Student: Which surface of the target does this antibody cover?

Tutor: The target is a DUF5615 domain-containing protein from Bacteroidota. The antibody Fv covers its C-terminal strand and tail, a neighbouring helix and several loops. Every structure and binding change here is a computed prediction, with none measured.

Student: These are the starting sequences.

Target: MIALLFDENIHNGIIRAIRLRNPEIDILRVQDTLLKGKPDEAVLEYALQNRRVLITHDLNSIPPLLTHMHSQGKEHHGVVFVPTSLPIGQVIDDLILFAITGEPEDLKNQALYLPL

Antibody: VH: QVQLQESGPGLVKPSETLSLTCTVSGGSDSSGYSKLGWIRQPPGKGLEWIGSIIGTKLTLYNPSLKSRVTISVDTSKNQFSLKMNSMTAADTAVYYCAREDRLPDSESGYHHYNGFLYWGQGTLVTVSS VL: QSALTQPPSVSGAPGQRVAISCTGSSANIDAGSNFHWYQQLPRTAPKLLIYGNSNRPSGVPDRFSGSQSGTSASLVITGLQPEDEADYFCQSYDRRSHSRVFGTGTKVTVL

Folding the sequences together gives this model.
Amino acid sequence: MIALLFDENIHNGIIRAIRLRNPEIDILRVQDTLLKGKPDEAVLEYALQNRRVLITHDLNSIPPLLTHMHSQGKEHHGVVFVPTSLPIGQVIDDLILFAITGEPEDLKNQALYLPL
Amino acid sequence: QVQLQESGPGLVKPSETLSLTCTVSGGSDSSGYSKLGWIRQPPGKGLEWIGSIIGTKLTLYNPSLKSRVTISVDTSKNQFSLKMNSMTAADTAVYYCAREDRLPDSESGYHHYNGFLYWGQGTLVTVSS
Amino acid sequence: QSALTQPPSVSGAPGQRVAISCTGSSANIDAGSNFHWYQQLPRTAPKLLIYGNSNRPSGVPDRFSGSQSGTSASLVITGLQPEDEADYFCQSYDRRSHSRVFGTGTKVTVL
Repeated sequence: MIALLFDENIHNGIIRAIRLRNPEIDILRVQDTLLKGKPDEAVLEYALQNRRVLITHDLNSIPPLLTHMHSQGKEHHGVVFVPTSLPIGQVIDDLILFAITGEPEDLKNQALYLPL
Repeated sequence: QVQLQESGPGLVKPSETLSLTCTVSGGSDSSGYSKLGWIRQPPGKGLEWIGSIIGTKLTLYNPSLKSRVTISVDTSKNQFSLKMNSMTAADTAVYYCAREDRLPDSESGYHHYNGFLYWGQGTLVTVSS
Repeated sequence: QSALTQPPSVSGAPGQRVAISCTGSSANIDAGSNFHWYQQLPRTAPKLLIYGNSNRPSGVPDRFSGSQSGTSASLVITGLQPEDEADYFCQSYDRRSHSRVFGTGTKVTVL
């Protein structure tokens, strides 16, 4: 099962729905950590240390950052990109399936774009 | 640039297991998570999605085929495989491997789609005694 | 599993406009679903023609256009050319099963 770290911009209704359907999924929000307001690289480093996959809407700044980190040999624990155009119900269904079926290391140094 | 090629037997006996491999070559994008699929087409008929693998372990299967199908990845060889049990004459088809690619919205740089952009040439599998 | 229904064939003379419908038959193919279109020339693999309802990959002529309304999609070919004679498949997603669902296919004949 994959532990999730939700970026500050993810709608709380998504997180609430996942918790109601599958309370066994380990969910943390960036805003509930010492990372509030920190740069994306610091968030990714925290996620790596804590073996969490970052869930984000930031399709603009994070993909170039991941490419840059890869060129430097820097690691991350994986990122799931959620387009804002996806219906909330599909985002919930996809994230639950991803978290339940995956192993903690499955997305290490990789990015996944929803929908599944 | 990205190339896919199916390999495996062209003839399978009824009740036996089909085993196909797809080799993925080319491409320089190391930042994406692969979505790799198998699609079949019976002669003179339409396309049927068999299943996909996202990354190395997240498998999605056509519900009508799920009980007979296993898709797996060998990242060390840049290959992914299809196994389909209990083959019958109805499974005679051209089998394609394909890759879903991240594709930008022409009007917005923020939206992306996934479509089967890269296809293998296909391999005919005949189920016959 | 969801189904996508297309007319079995359409035809037109060179220079004419043809349209191919793709109709969802299941509630699992949501309104606003993303539709893709594939062209398949004889004895060849399918080729992505339209993605995300209306986007053209590089190299696809602008005489091909796509649109979506509800659980249905349409492919339009204007200025029909002899090389457009092929089979055309729509494809979308069944949200609940995460399935990739292909349409029944349409043969385009150029008269």

Tutor: H: and L: mark the heavy and light chains, and residues without a prefix belong to the target. Numbering runs sequentially along each chain.

Student: What does H:Y33D do in CDR-H1?

Tutor: The mutant ranks worse than the start, which remains the current lead. H:Tyr33 lies against Leu107, Gln110 and Leu112, and its backbone hydrogen-bonds to that of Ala111. Aspartate loses these contacts and meets Tyr113 instead as the pose shifts. A short, charged side chain probably cannot replace a ring on this largely hydrophobic patch.

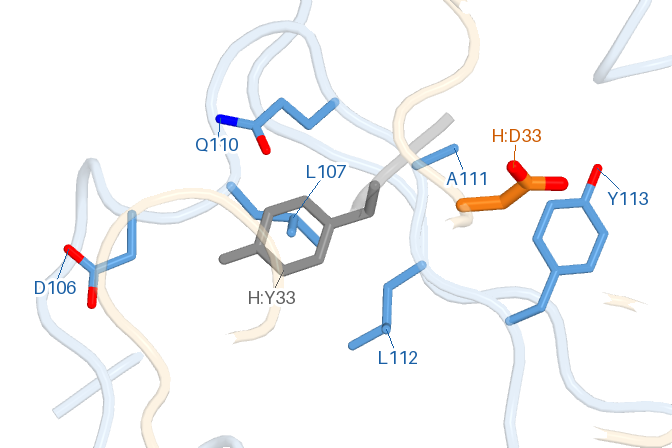
H:Y33D near Leu107, Gln110 and Leu112, with the old side chain gray, the new one orange and target residues blue. Each close-up shows one of several predicted models, with close polar atoms joined by dashes; a bond that most other predictions lack is treated as absent in the text.

Student: And L:R95H, in CDR-L3?

Tutor: Predicted affinity increases, making this the current lead. Arginine rests against Gln90 alone, while histidine also touches Gly89 and hydrogen-bonds to Asp93. The compact polar ring seems to suit the start of this helix. Elsewhere, L:His98 gains contact with Asp93, and H:Tyr110 hydrogen-bonds to Asn60.

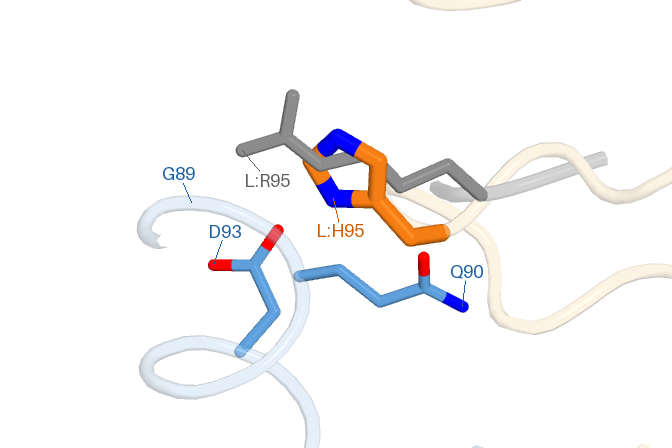
L:R95H beside Gly89, Gln90 and Asp93.

Student: How does H:Y110N fare in CDR-H3?

Tutor: Predicted affinity is essentially unchanged, so tyrosine stays. Asparagine still hydrogen-bonds to Asn60, and it trades the ring's packing there for a bond to the Leu59 backbone. The exchange appears about even.

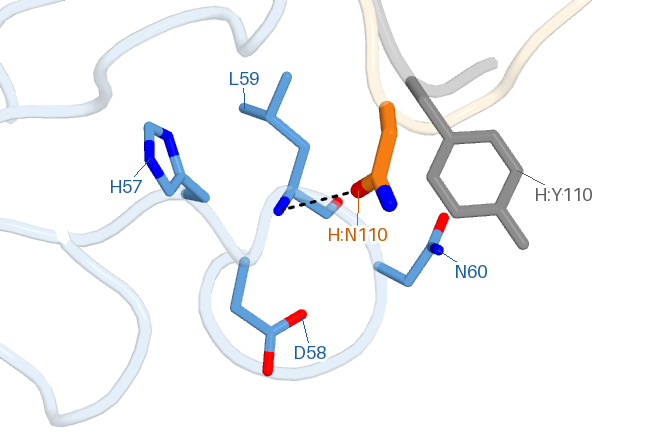
H:Y110N with the target loop from His57 to Asn60.

Student: What about H:G32F, H:H111P and H:N114G together?

Tutor: The predicted effect is positive, and all three enter the current lead. Glycine only grazes Ala111, whereas phenylalanine settles against Ala111 and Tyr113. Proline, like the histidine before it, makes only light contact, and H:Gly114 gives up a hydrogen bond to the Pro115 backbone. The H:Ser30 backbone gains a bond to Gln110. The new aromatic packing may help, but no substitution can be credited separately.

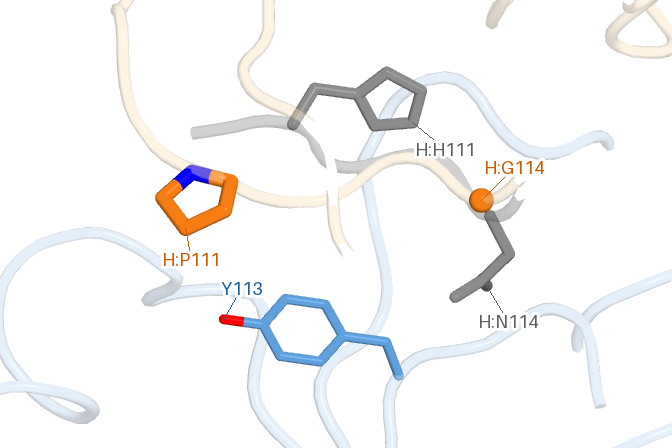
H:H111P and H:N114G near target Tyr113, with the old binder laid onto the new pose.

Student: What does H:Y110N do on this background?

Tutor: This time it ranks better and joins the current lead. Here tyrosine touches Asn60 without hydrogen-bonding to it. Asparagine makes that bond and nestles against Leu59, while L:His95 gains a bond to the Gly89 backbone. The substitution may be worth more now because it supplies a bond that tyrosine no longer makes.

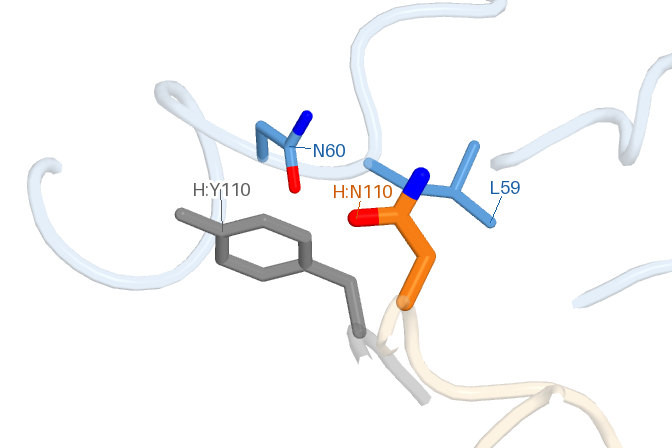
H:Y110N beside Leu59 and Asn60.

Student: Suppose we combine H:F32L, H:Y113L and L:G32R.

Tutor: Predicted affinity falls sharply. In the current lead, H:Phe32 contacts Phe81, Ala111 and Tyr113, and H:Tyr113 also leans on target Tyr113. The leucines keep little of this. L:Arg32 reaches Pro87, which glycine only brushes, but the salt bridge from H:Lys57 to Asp106 disappears. Breaking up the aromatic cluster is a plausible cause, though the substitutions are not separated.

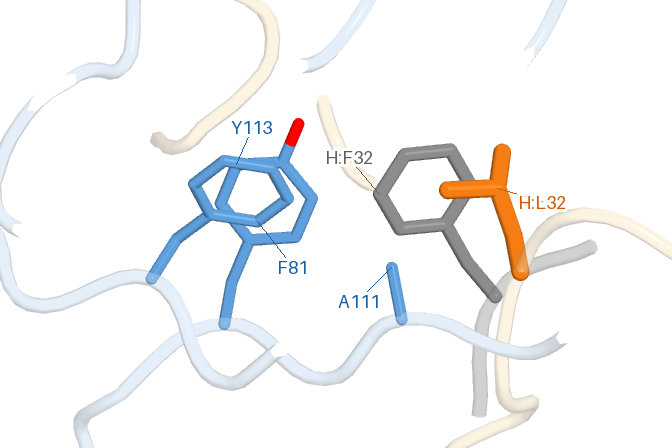
H:F32L with Phe81, Ala111 and Tyr113 of the target.

Student: How about H:L58Y, in CDR-H2?

Tutor: Its predicted effect is negative. Leucine sits against Leu97 and Leu116. Tyrosine keeps both, adds Phe98, and hydrogen-bonds to Thr101 and the helix backbone. Those local gains do not explain the result. The cost may lie elsewhere, since H:Tyr33 loses Leu112 and L:His95 loses its bond to Gly89.

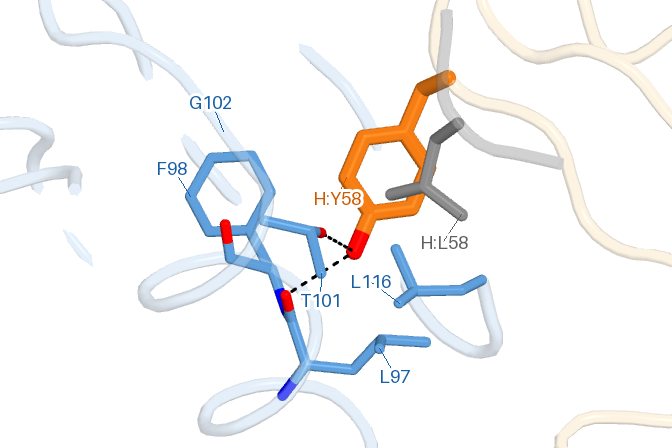
H:L58Y among Leu97, Phe98, Thr101 and Leu116.

Student: What happens with H:K57Q, L:Y93F and L:R96Q?

Tutor: The mutant ranks far worse. In the current lead, H:Lys57 forms its salt bridge with Asp106, L:Tyr93 rests on Pro115, and L:Arg96 skims Asp93. The mutant has no reliable predicted placement, so its contacts cannot be read. Removing positive charges near acidic residues could matter, but that is conjecture.

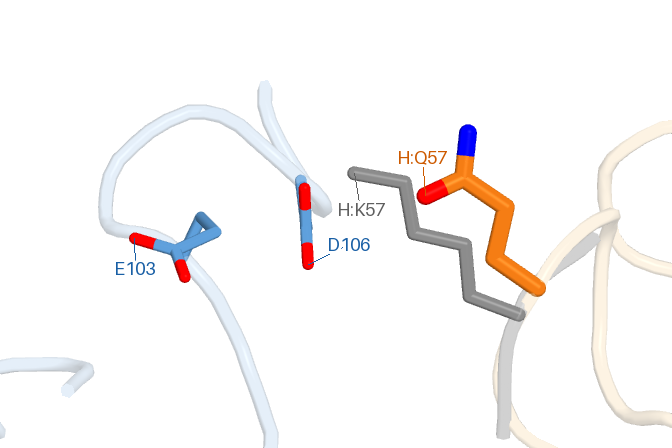
H:K57Q near Glu103 and Asp106, with the mutant laid onto the earlier design's pose.

Student: And H:L58W with H:Y113D and L:R100Y?

Tutor: Predicted affinity decreases greatly. Tryptophan leaves Leu97 and Leu116 for a patch that includes Phe98, Thr101 and Leu107. H:Asp113 touches Pro115 instead of target Tyr113, and L:Tyr93 loses Pro115. L:Tyr100 retains arginine's hydrogen bond to the Leu116 backbone, but has no positive charge to offer the target's C-terminus. Any of these could contribute.

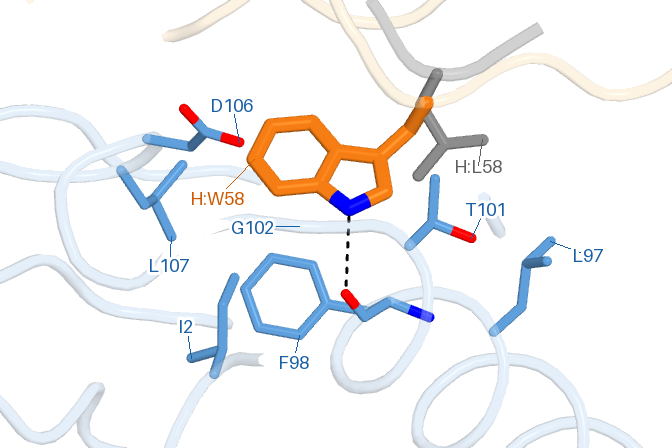
H:L58W with Leu97, Phe98, Thr101, Leu107 and their neighbours.

Student: What do H:Y33K, H:L58E and H:L60M do together?

Tutor: They have a strongly negative predicted effect. Lysine keeps Leu107 but loses tyrosine's contacts with Gln110 and Leu112, along with the hydrogen bonds to the Asp106 and Ala111 backbones. Glutamate abandons Leu97 and Leu116 and hardly reaches Thr101. Methionine touches Leu116 as leucine does. Placing charges on hydrophobic patches is the likely problem, consistent with H:Y33D.

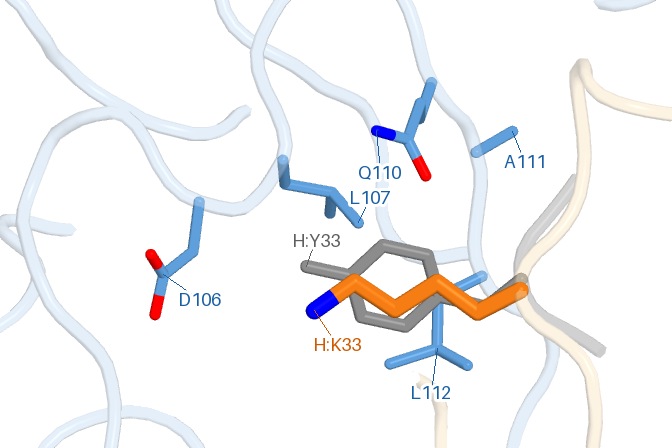
H:Y33K beside Asp106, Leu107, Gln110, Ala111 and Leu112.

Student: What about H:Y113E alone?

Tutor: Predicted affinity falls steeply. Glutamate still touches target Tyr113, but H:Phe32 loses Phe81 and L:His95 leaves Gly89. The mutants carrying leucine or aspartate here also rank far worse, but this one isolates the position. I infer that the ring supports the aromatic cluster in a way that mere contact does not.

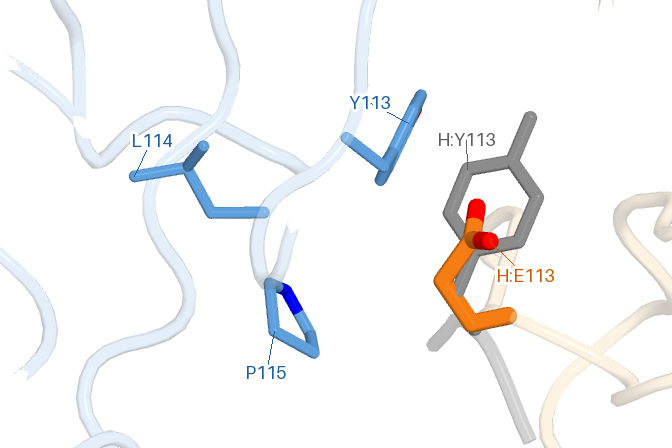
H:Y113E near target Tyr113, Leu114 and Pro115.

Student: How does the combination of H:N110Y, L:H95L and L:H98Y compare?

Tutor: It ranks much worse than the current lead. H:Tyr110 touches Leu59 and Thr84 but lacks the bond to Asn60. L:Leu95 keeps only Gln90, losing the hydrogen bonds to Gly89 and Asp93. L:Tyr98 trades Asp93 for Leu116 and a bond to Asp94, while retaining Leu97. The lost polar contacts may outweigh these gains, though the blame cannot be divided.

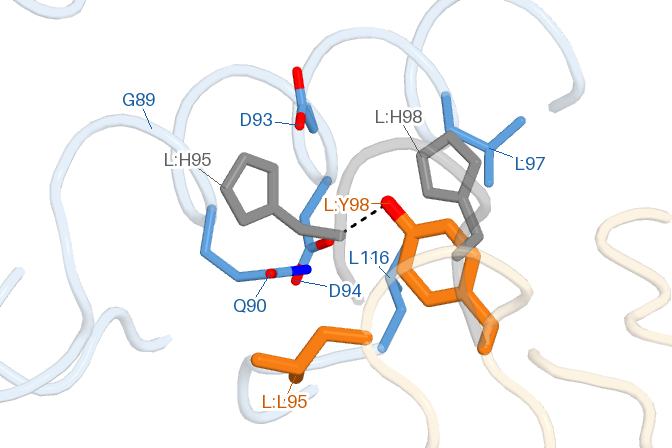
L:H98Y and L:H95L with Gly89, Gln90, Asp93, Asp94, Leu97 and Leu116.

Student: And L:R96S?

Tutor: Predicted affinity decreases. Both side chains only brush Asp93, so direct contacts say little. Arginine may offer longer-range attraction to the acidic helix or help shape CDR-L3. With serine, neighbouring L:His95 loses its bond to Gly89, and H:Asn110 loses Leu59.

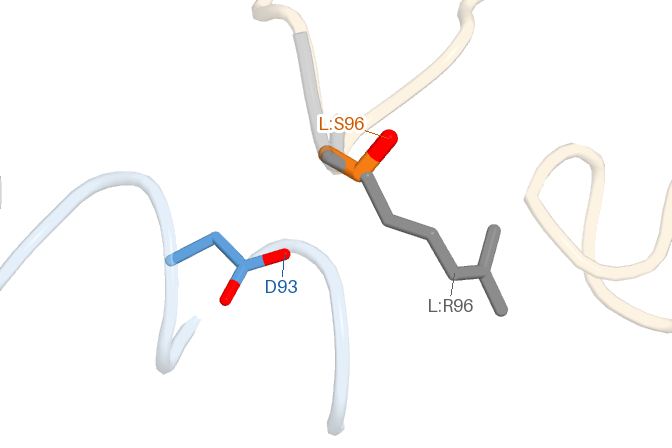
L:R96S near Asp93.

Student: What is the prediction for L:H98R?

Tutor: The predicted effect is strongly negative. Histidine lies against Asp93 and Leu97, whereas arginine forms a salt bridge with Asp94 and hydrogen-bonds to the Asp93 backbone. However, H:Asn110 loses Leu59 and Asn60, and L:Asp30 loses Pro87. Accommodating the longer side chain may disturb the fit across the interface.

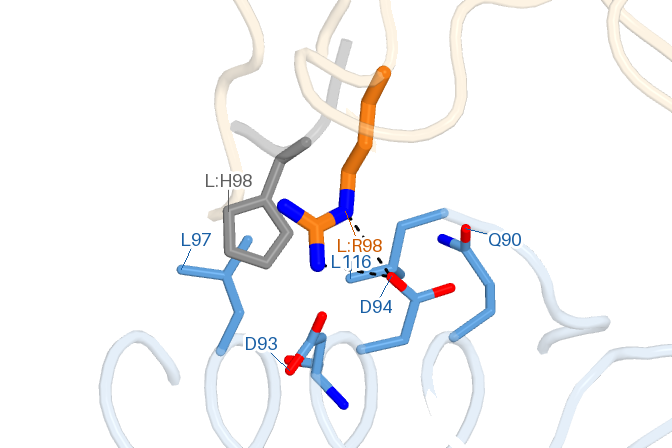
L:H98R with Gln90, Asp93, Asp94, Leu97 and Leu116.

Student: What does H:N110L change?

Tutor: This mutant ranks worse. Leucine is similar in size to asparagine and touches Leu59 and Asn60, but its side chain cannot hydrogen-bond. With no other contact changes apparent, this supports the idea that the bond to Asn60 matters.

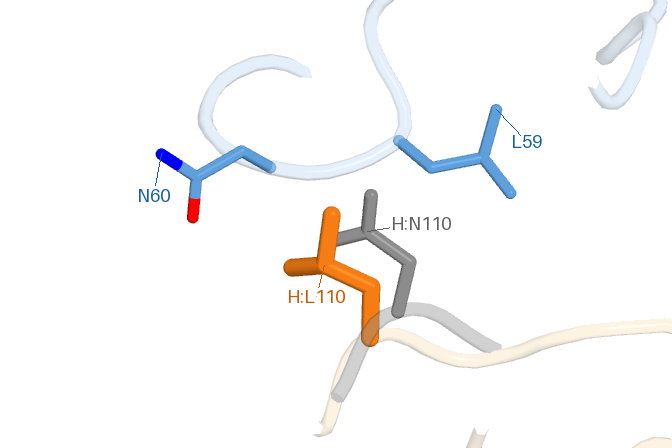
H:N110L against Leu59 and Asn60.

Student: And L:H95F?

Tutor: Predicted affinity falls a long way. Phenylalanine keeps Gln90 but turns to Leu86 and Pro115, giving up histidine's hydrogen bonds to Gly89 and Asp93. The H:Lys57 salt bridge also goes. A ring alone seems insufficient: arginine, leucine and phenylalanine all lack the bonds that histidine makes here.

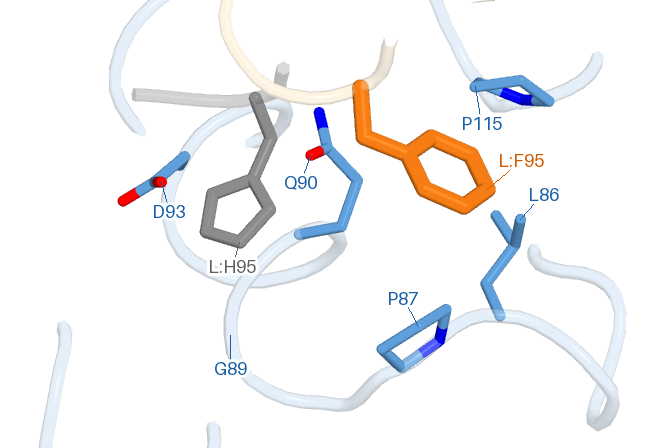
L:H95F among Leu86, Gly89, Gln90, Asp93 and Pro115.

Student: What about H:S30D, H:P111E and L:D30V?

Tutor: The mutant ranks about level, so the current lead stays. H:Asp30 keeps the backbone bond to Gln110, and L:Val30 keeps the contact with Pro87. H:Glu111 exchanges proline's contact with target Tyr113 for packing against Pro83 and hydrogen bonds to Thr84 and Ser85. Meanwhile H:Asn110 loses Leu59 and L:His95 loses its bond to Gly89, so gains and losses may cancel.

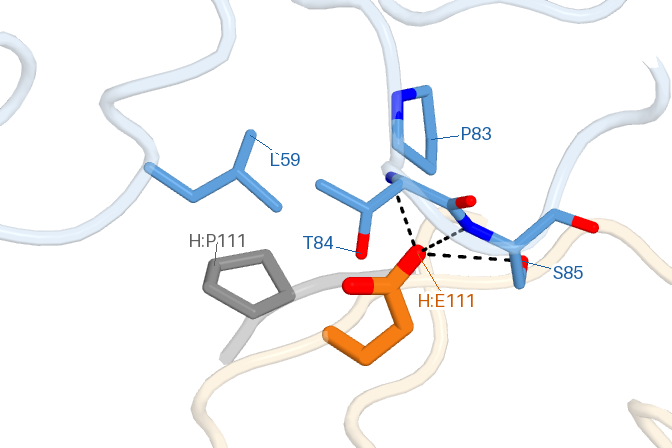
H:P111E near Leu59, Pro83, Thr84 and Ser85, with the old binder laid onto the new pose.

Student: Which design is best overall?

Tutor: The one carrying L:R95H, H:G32F, H:H111P, H:N114G and H:Y110N. It ranks far better than the start, and its interface is predicted with confidence.

Its sequence is: VH: QVQLQESGPGLVKPSETLSLTCTVSGGSDSSFYSKLGWIRQPPGKGLEWIGSIIGTKLTLYNPSLKSRVTISVDTSKNQFSLKMNSMTAADTAVYYCAREDRLPDSESGNPHYGGFLYWGQGTLVTVSS VL: QSALTQPPSVSGAPGQRVAISCTGSSANIDAGSNFHWYQQLPRTAPKLLIYGNSNRPSGVPDRFSGSQSGTSASLVITGLQPEDEADYFCQSYDHRSHSRVFGTGTKVTVL

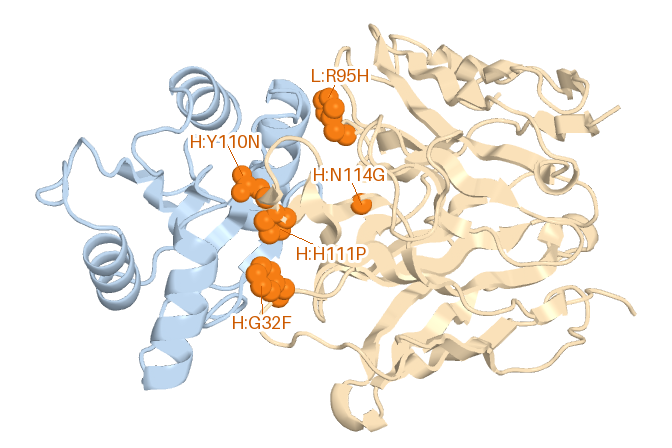
The whole final complex, with the target pale blue, the binder pale orange and side chains that differ from the start as orange spheres.

Student: So what does this target want from a binder?

Tutor: The predictions favor aromatic side chains along the C-terminal strand: H:Tyr33 over Leu107 and Leu112, H:Tyr113 against target Tyr113, and probably H:Phe32 beside it. Near Leu97 and Leu116, they favor leucine at H:58 over tyrosine.

Around that core, they favor compact polar residues: L:His95 bonding to Gly89 and Asp93, L:His98 against Asp93 and Leu97, and H:Asn110 bonding to Asn60. L:Arg96 is worth keeping too. H:Lys57 pairs with Asp106, while H:Lys35 and L:Arg100 hold the target's C-terminal backbone, though none of these is tested alone.

The predictions argue against charges in place of the tyrosines at H:33 and H:113, and against nonpolar side chains at L:95 and H:110. They also caution against larger residues at H:58 and L:98, whose new local bonds come with lost contacts elsewhere.